The starting design is a helical minibinder of 65 residues that rests mainly by its third helix against a UBP-type domain-containing protein from Actinomycetes. Every structure and outcome here comes from computer prediction, and none has been tested in the laboratory.

The target's sequence, which may be one domain of the protein: MSECVHVAELPRPEPDPLSETCRECAADGTHPVQLRLCLACGHVGCCDSSVGRHATGHFRSTGHAVMRSFERGESWRWCFADGSIV

The starting binder's sequence: MDEELREMMLEFARRYPRTFRKMKEMGMSPASVADPMGALGFPANRFLALAQRNPEMFRRIMAEQ

The two are predicted to dock like this:
Amino acid sequence: MSECVHVAELPRPEPDPLSETCRECAADGTHPVQLRLCLACGHVGCCDSSVGRHATGHFRSTGHAVMRSFERGESWRWCFADGSIV
Amino acid sequence: MDEELREMMLEFARRYPRTFRKMKEMGMSPASVADPMGALGFPANRFLALAQRNPEMFRRIMAEQ
């Protein structure tokens, strides 16, 4: 299989985070379990173990398919469109 | 239940061996693993609760390949 085309389309360098935490969680009054960074635009959203699942919601609303962990010491990336770690 | 965690992780590793290997290689925590698991149809919140209750079982299964 070829590499993920969504990774190939990502901006370089990686965008700056738009916030330090998930702003949707703050607006909803919920606590993020962990944070994810959208590699297309810098959106910071909560993970799927969180009540809000705002990182997945961001993919669904924008089509930005690739995110990474925004937790200290973690470097993994996920492509929502391909359903794989990239 | 500890056996439930084991069964869930082994089934995930069977269904998605490349993804499981990548998660293992990257040293992903239970909360990080929960996102791919949920996206691939596994009960992510249940997985996380089980793994947080028994972190030694989580680590052992991740190490076993």

In helix 3, the binder's P36, A39 and L40 gather around the target's W78. Binder S32 hydrogen-bonds to target Q34, E74 and W76, while binder D35 forms a salt bridge with target R36 and a hydrogen bond to the backbone of target D48. From helix 2 and the following loop, the binder's T19, K22, M26 and M28 cover the target's W76 and I85.

What does N45D do in the binder's helix 4? Computed binding stays about the same. The asparagine only grazes target D48, S49 and R53, whereas the aspartate forms a salt bridge with R53. The nearby negative charge of D48, or the cost of shedding water, may cancel that gain. The starting design remains the running best.

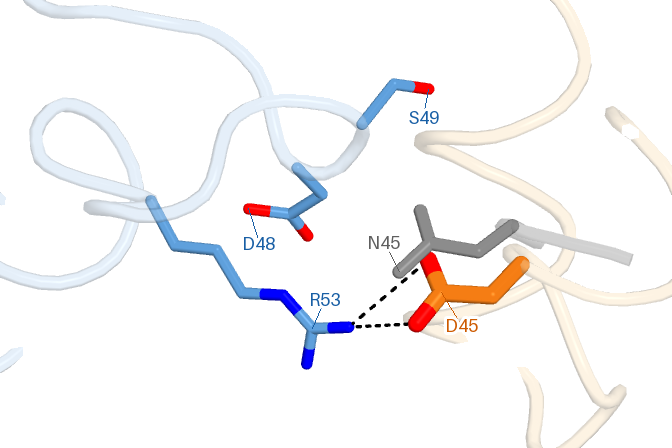
N45D beside target D48, S49 and R53, with the old side chain in gray, the new one in orange and target residues in blue. These views use one predicted model apiece and draw its polar contacts as dashes; the text goes by what most predictions agree on, which may be fewer bonds.

How does L40E, in helix 3, fare? Predicted affinity is essentially unchanged, and the substitution is not kept. Leucine lies against target W78, while glutamate only brushes W78 and G83. Binder S32 loses its bond to target Q34, but binder D35, A44 and N45 pick up contacts, which may offset the losses.

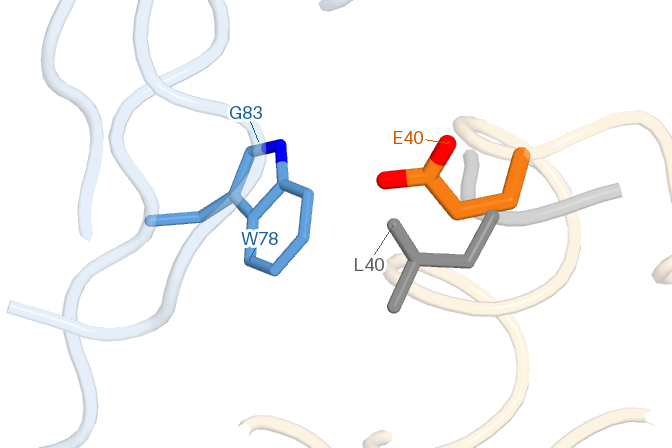
L40E with target W78 and G83.

What happens when A31E in helix 3 is paired with L48V in helix 4? The variant is predicted to bind more tightly and becomes the running best. Glutamate keeps alanine's contact with target Q34 and its backbone hydrogen bond to target R36. Valine retains leucine's faint contact with target S49 but not with V33. Binder D35 also settles against target D48 and M67. These small shifts do not reveal which substitution matters.

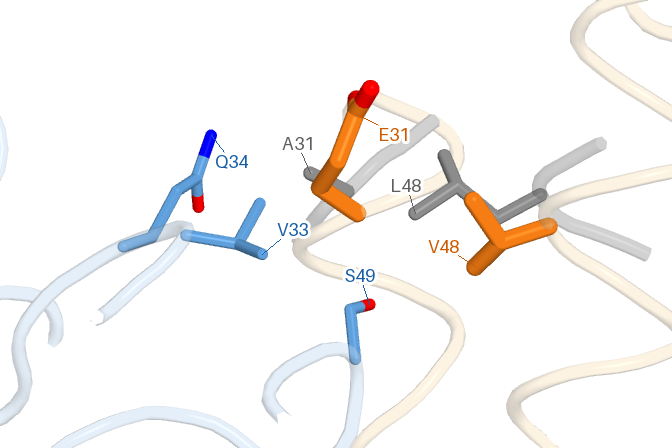
A31E and L48V with target V33, Q34 and S49.

What comes of T19I and M26V in helix 2, together with M28F in the next loop? Computed binding goes down, so none is kept. Before the change, T19 meets target I85, M26 meets target W76, and M28 meets both. The variant cannot be placed reliably on the target, so its contacts are unknown. Flexible methionines may follow this surface better than their stiffer replacements.

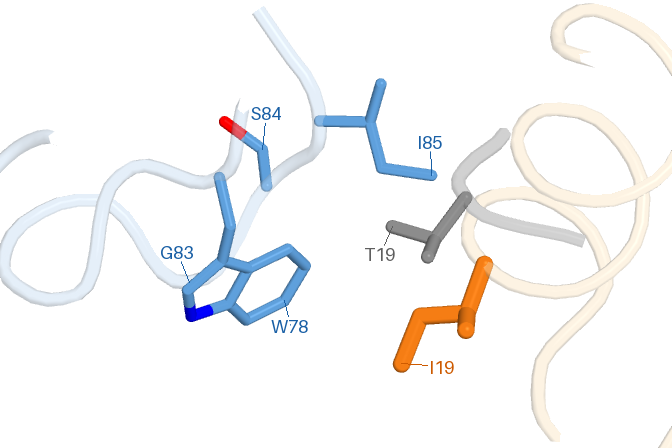
T19I, laid onto the earlier design's pose, with target W78, G83, S84 and I85.

How do D35I and L40Y in helix 3 combine with N45D? They are predicted to diminish binding greatly, and no dependable pose emerges. Isoleucine cannot reproduce D35's salt bridge to target R36 or its hydrogen bond to the target D48 backbone, and tyrosine adds bulk where leucine meets target W78 and G83. Since N45D alone makes little difference in the starting design, suspicion falls on the other two.

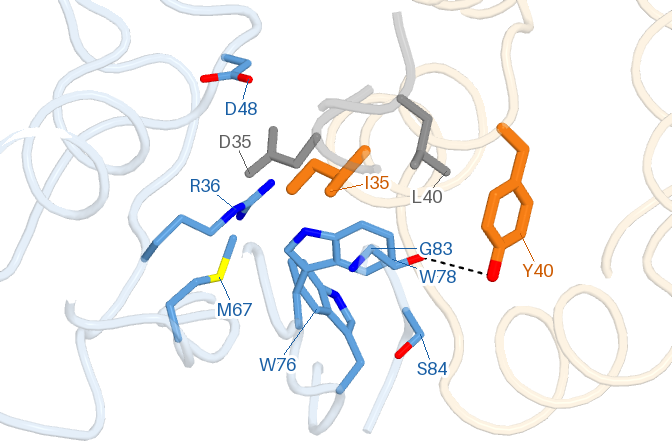
D35I and L40Y among target R36, D48, M67, W76, W78 and G83.

What does a positive charge in helix 4, through N45R, bring? Predicted affinity is higher, and R45 joins E31 and V48 in the running best. Where asparagine skims target D48, S49 and R53, arginine lies along S49 and V51, and the neighboring binder A44 comes against target D48. No new salt bridge appears, so the benefit plausibly owes something to arginine's reach.

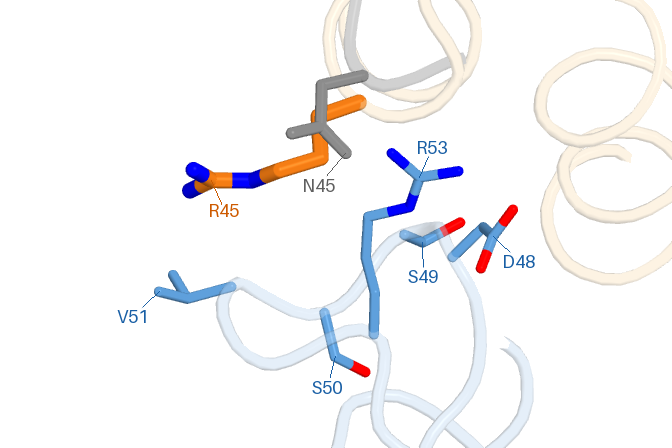
N45R with target D48, S49, S50, V51 and R53.

What if A39L enlarges a helix 3 side chain while V48L restores the original leucine in helix 4? This variant is predicted to bind much more weakly and is set aside. In the running best, A39 touches target W78 and V48 touches target S49. The new placement is too uncertain to read. One possibility is that leucine 39 does not fit with helix 3 seated as it is here.

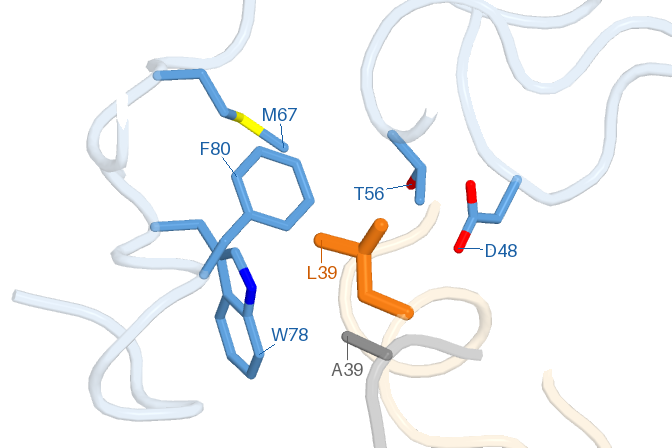
A39L with target D48, T56, M67, W78 and F80.

How does helix 3 respond to S32N with D35K? The pair is computed to be strongly unfavorable, leaving no trustworthy model of the complex. S32 supplies hydrogen bonds to target E74 and W76, and D35 pairs with target R36. Lysine would bring a positive charge toward that arginine, and asparagine may be too long for serine's bonds, though the two effects cannot be separated.

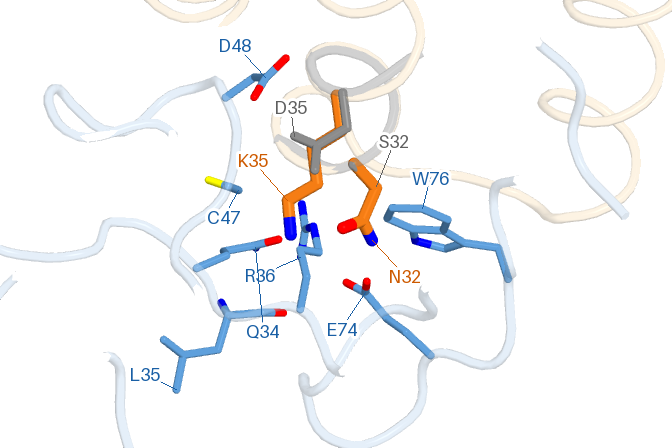
S32N and D35K, laid onto the earlier design's pose, with target Q34, R36, D48, E74 and W76.

What follows from P36F in helix 3 and A44K in helix 4? Computed binding falls sharply, and both are dropped. The proline sits against target W78 and the alanine against target D48. Lysine could in principle pair with that aspartate, but there is no reliable pose to show it. Two much larger side chains may simply crowd the interface.

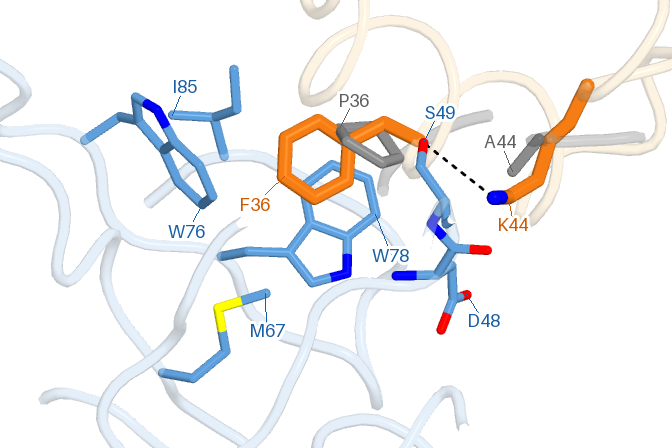
P36F and A44K with target D48, S49, M67, W76, W78 and I85.

What about K22E, P36A and R45E, spread over helices 2, 3 and 4? Predicted affinity is lower, so the running best stands. Position 22 loses its hydrogen bond to the backbone of target I85, and position 45 keeps only glancing contact with target D48, S49 and V51. Alanine 36 still meets target W78, which points tentatively to the glutamates. I85 ends the target chain as shown, and its terminal carboxylate would suit lysine better.

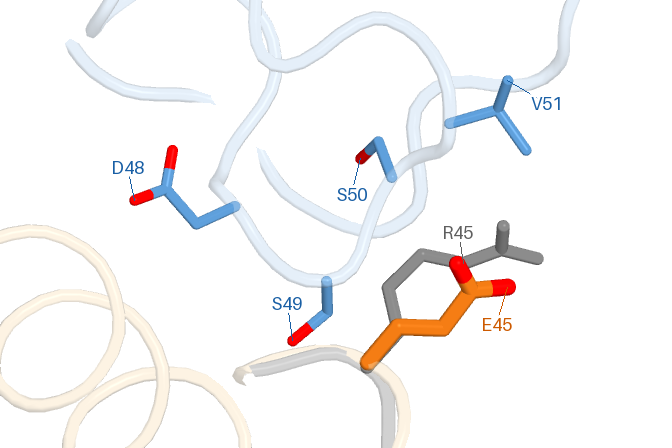
R45E with target D48, S49, S50 and V51.

What happens when P36I accompanies A39L and V48L? The combination is predicted to boost binding, and all three enter the running best. Proline 36 and alanine 39 each contact only target W78. Isoleucine now spans target W76, W78 and I85, and leucine 39 reaches target D48, W78 and F80. Binder position 48 shifts from target S49 to V33. A few contacts go, including binder E31's backbone bond to target R36.

A39L and V48L are computed to be strongly unfavorable without P36I, so the isoleucine changes how they fare. Perhaps replacing proline reseats the helix, letting both larger side chains cover the aromatic surface.

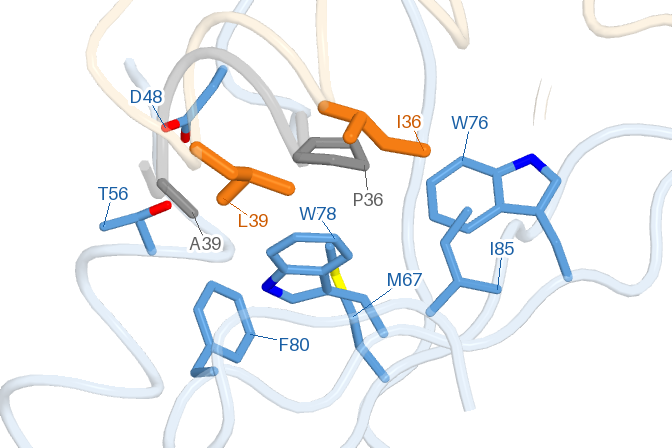
P36I and A39L with target D48, M67, W76, W78, F80 and I85.

How does the loop substitution Y16H do alongside T19N and M26V in helix 2? The variant is predicted to bind more weakly and is not kept. Position 16 has no lasting target contact either way. Asparagine 19 replaces a faint touch on target I85 with hydrogen bonds to the backbone of G83 and I85, while valine 26 grazes only target W76. Binder I36 loses target I85, and binder A44 and R45 lose target S49, which may outweigh the new bonds.

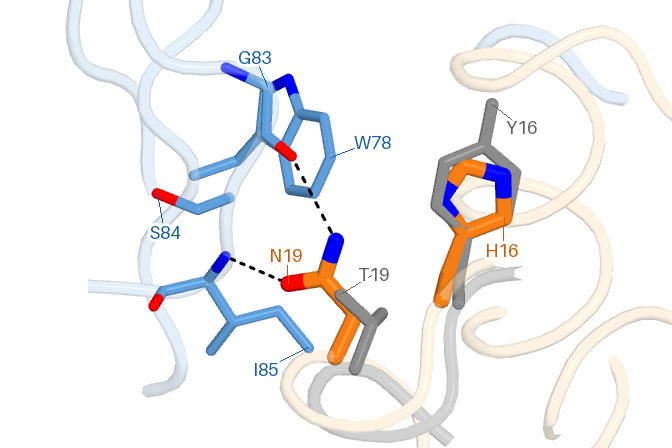
T19N and Y16H with target W78, G83, S84 and I85.

What does M26V do by itself? Computed binding drops steeply, so methionine stays. It makes only light contact with target W76 and I85, but valine makes none that persists. Binder I36 again loses I85, and binder D35 moves its hydrogen bonding from target D48 to S49. The long methionine may help position its neighbors more than its own contacts suggest.

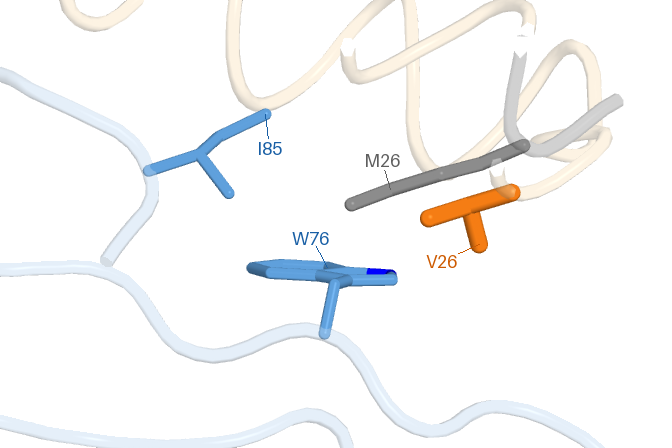
M26V with target W76 and I85.

And what does Y16H do by itself? Predicted affinity hardly moves, and tyrosine is retained. Neither side chain holds a contact with the target from this loop. That suggests T19N is what softens the effect of M26V in the variant carrying all three, although T19N is not tried alone.

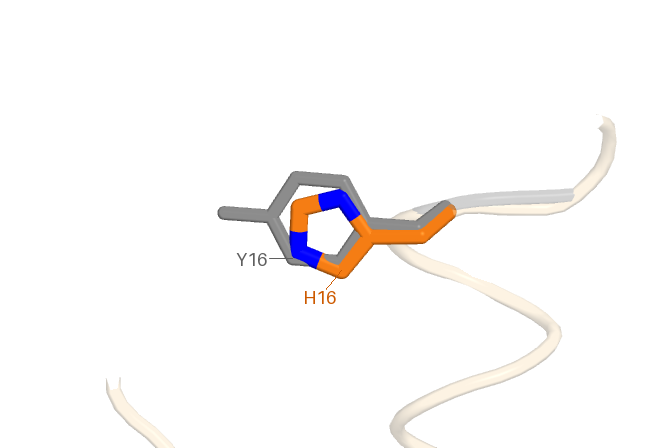
Y16H, with no target residue close enough to be drawn.

What is the effect of R45L in helix 4? It is predicted to diminish binding greatly, and arginine stays. Arginine rests on target S49 and V51, whereas leucine finds no stable partner. Binder A44 also leaves S49, and binder I36 leaves target I85. Leucine seems too short, and perhaps too nonpolar, for this target loop.

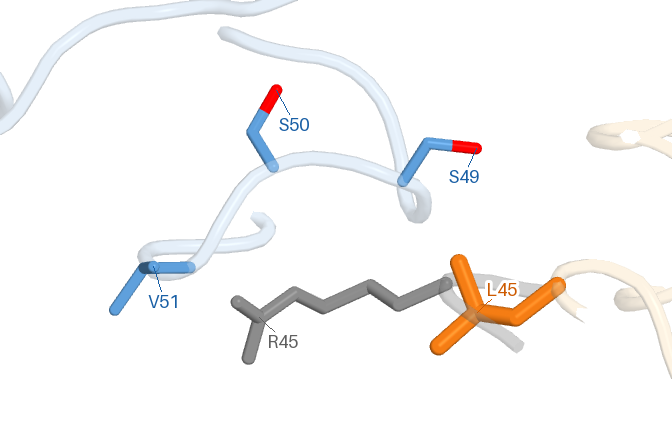
R45L with target S49, S50 and V51.

What does one added methyl group, from G38A in helix 3, change? The variant is predicted to bind much more weakly, so glycine is kept. Glycine lies just within reach of target D48 and R53, and alanine presses against D48. Meanwhile binder I36 loses target I85, and binder A44 and R45 lose target S49. The methyl may act as a wedge where the helix needs to approach closely.

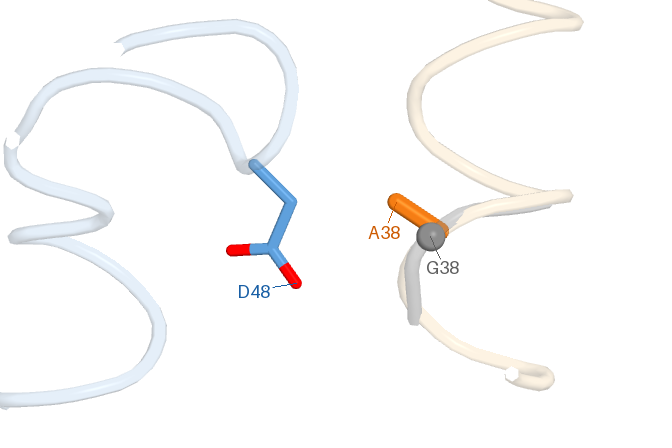
G38A with target D48.

How does I36F, which sets an aromatic ring beside the target's tryptophans, turn out? Predicted affinity is far lower, and isoleucine remains. Phenylalanine touches the same target residues, W76, W78 and I85. However, binder S32 loses both its hydrogen bond and its contact with W76, and gains a bond to target Q34. The larger ring probably disturbs the fit one helical turn away.

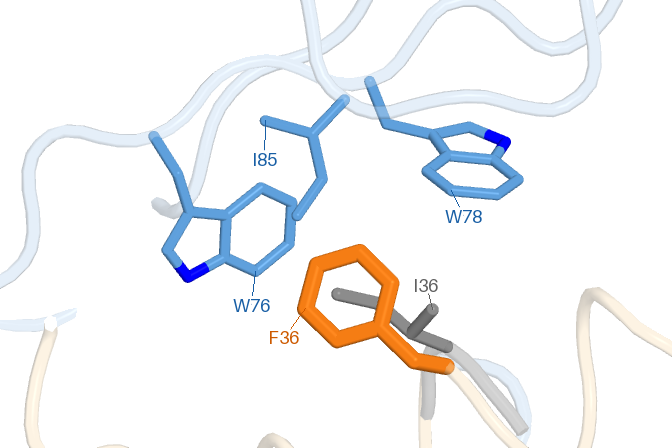
I36F with target W76, W78 and I85.

What does R45W make of the helix 4 site? It is computed to be strongly unfavorable and is not adopted. Tryptophan keeps arginine's contact with target S49 but misses V51, while binder I36 and A44 lose target I85 and S49 respectively. Bulk apparently cannot stand in for a long, flexible side chain with a positive tip.

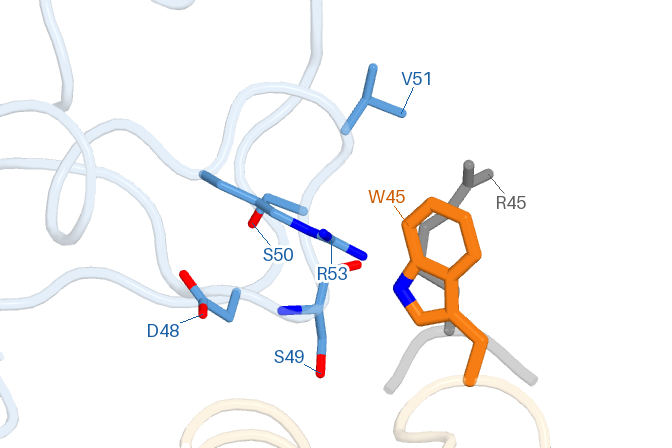
R45W with target D48, S49, S50, V51 and R53.

What happens when D35E lengthens an acid in helix 3 by one carbon? Computed binding goes down a long way, and aspartate stays. Glutamate preserves the salt bridge with target R36, the contact with target C47 and the hydrogen bond to the target D48 backbone. Yet binder I36, L39 and A44 lose target I85, D48 and S49 respectively. Keeping the same bonds with a longer side chain may push the helix out of place.

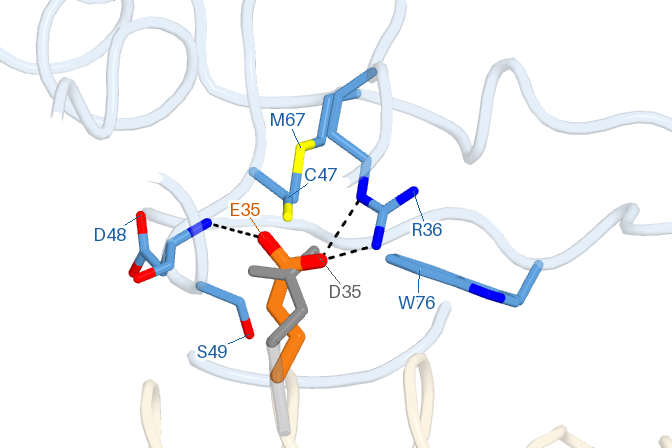
D35E with target R36, C47, D48, S49, M67 and W76.

The best design overall carries A31E, P36I, A39L and N45R, with position 48 back at its original leucine. It is predicted to bind far more tightly than the starting design, and its interface is modelled with confidence.

Its sequence: MDEELREMMLEFARRYPRTFRKMKEMGMSPESVADIMGLLGFPARRFLALAQRNPEMFRRIMAEQ

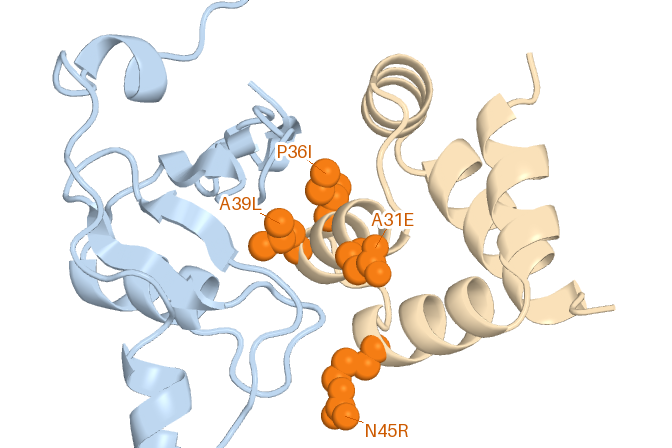
The whole final complex, with the target in pale blue, the binder in pale orange and side chains that differ from the start as orange spheres.

The predictions favor a binder whose helix 3 covers the target's W76, W78, F80 and I85 with aliphatic side chains: isoleucine at 36 together with leucine at 39, and leucine at 40, though glutamate is tolerated there in the starting design. Beside that patch they favor short polar residues, with serine at 32 bonding to target E74 and W76, and aspartate at 35 holding target R36 and the backbone of D48. On one flank, the binder's R45 reaches target S49 and V51, while its E31 and L48 meet target V33. On the other, the binder's K22 bonds to target I85, its M28 covers target W76, and its M26 appears to support the fit.

The predictions argue against extra bulk in helix 3, whether glutamate at 35, phenylalanine at 36 or even alanine in place of glycine at 38. They also disfavor valine at 26 and leucine or tryptophan at 45, and every combination that removes the acid at 35 fares badly. A new salt bridge or hydrogen bond does not by itself raise predicted affinity here, so each substitution is best judged together with the contacts its neighbors keep or lose.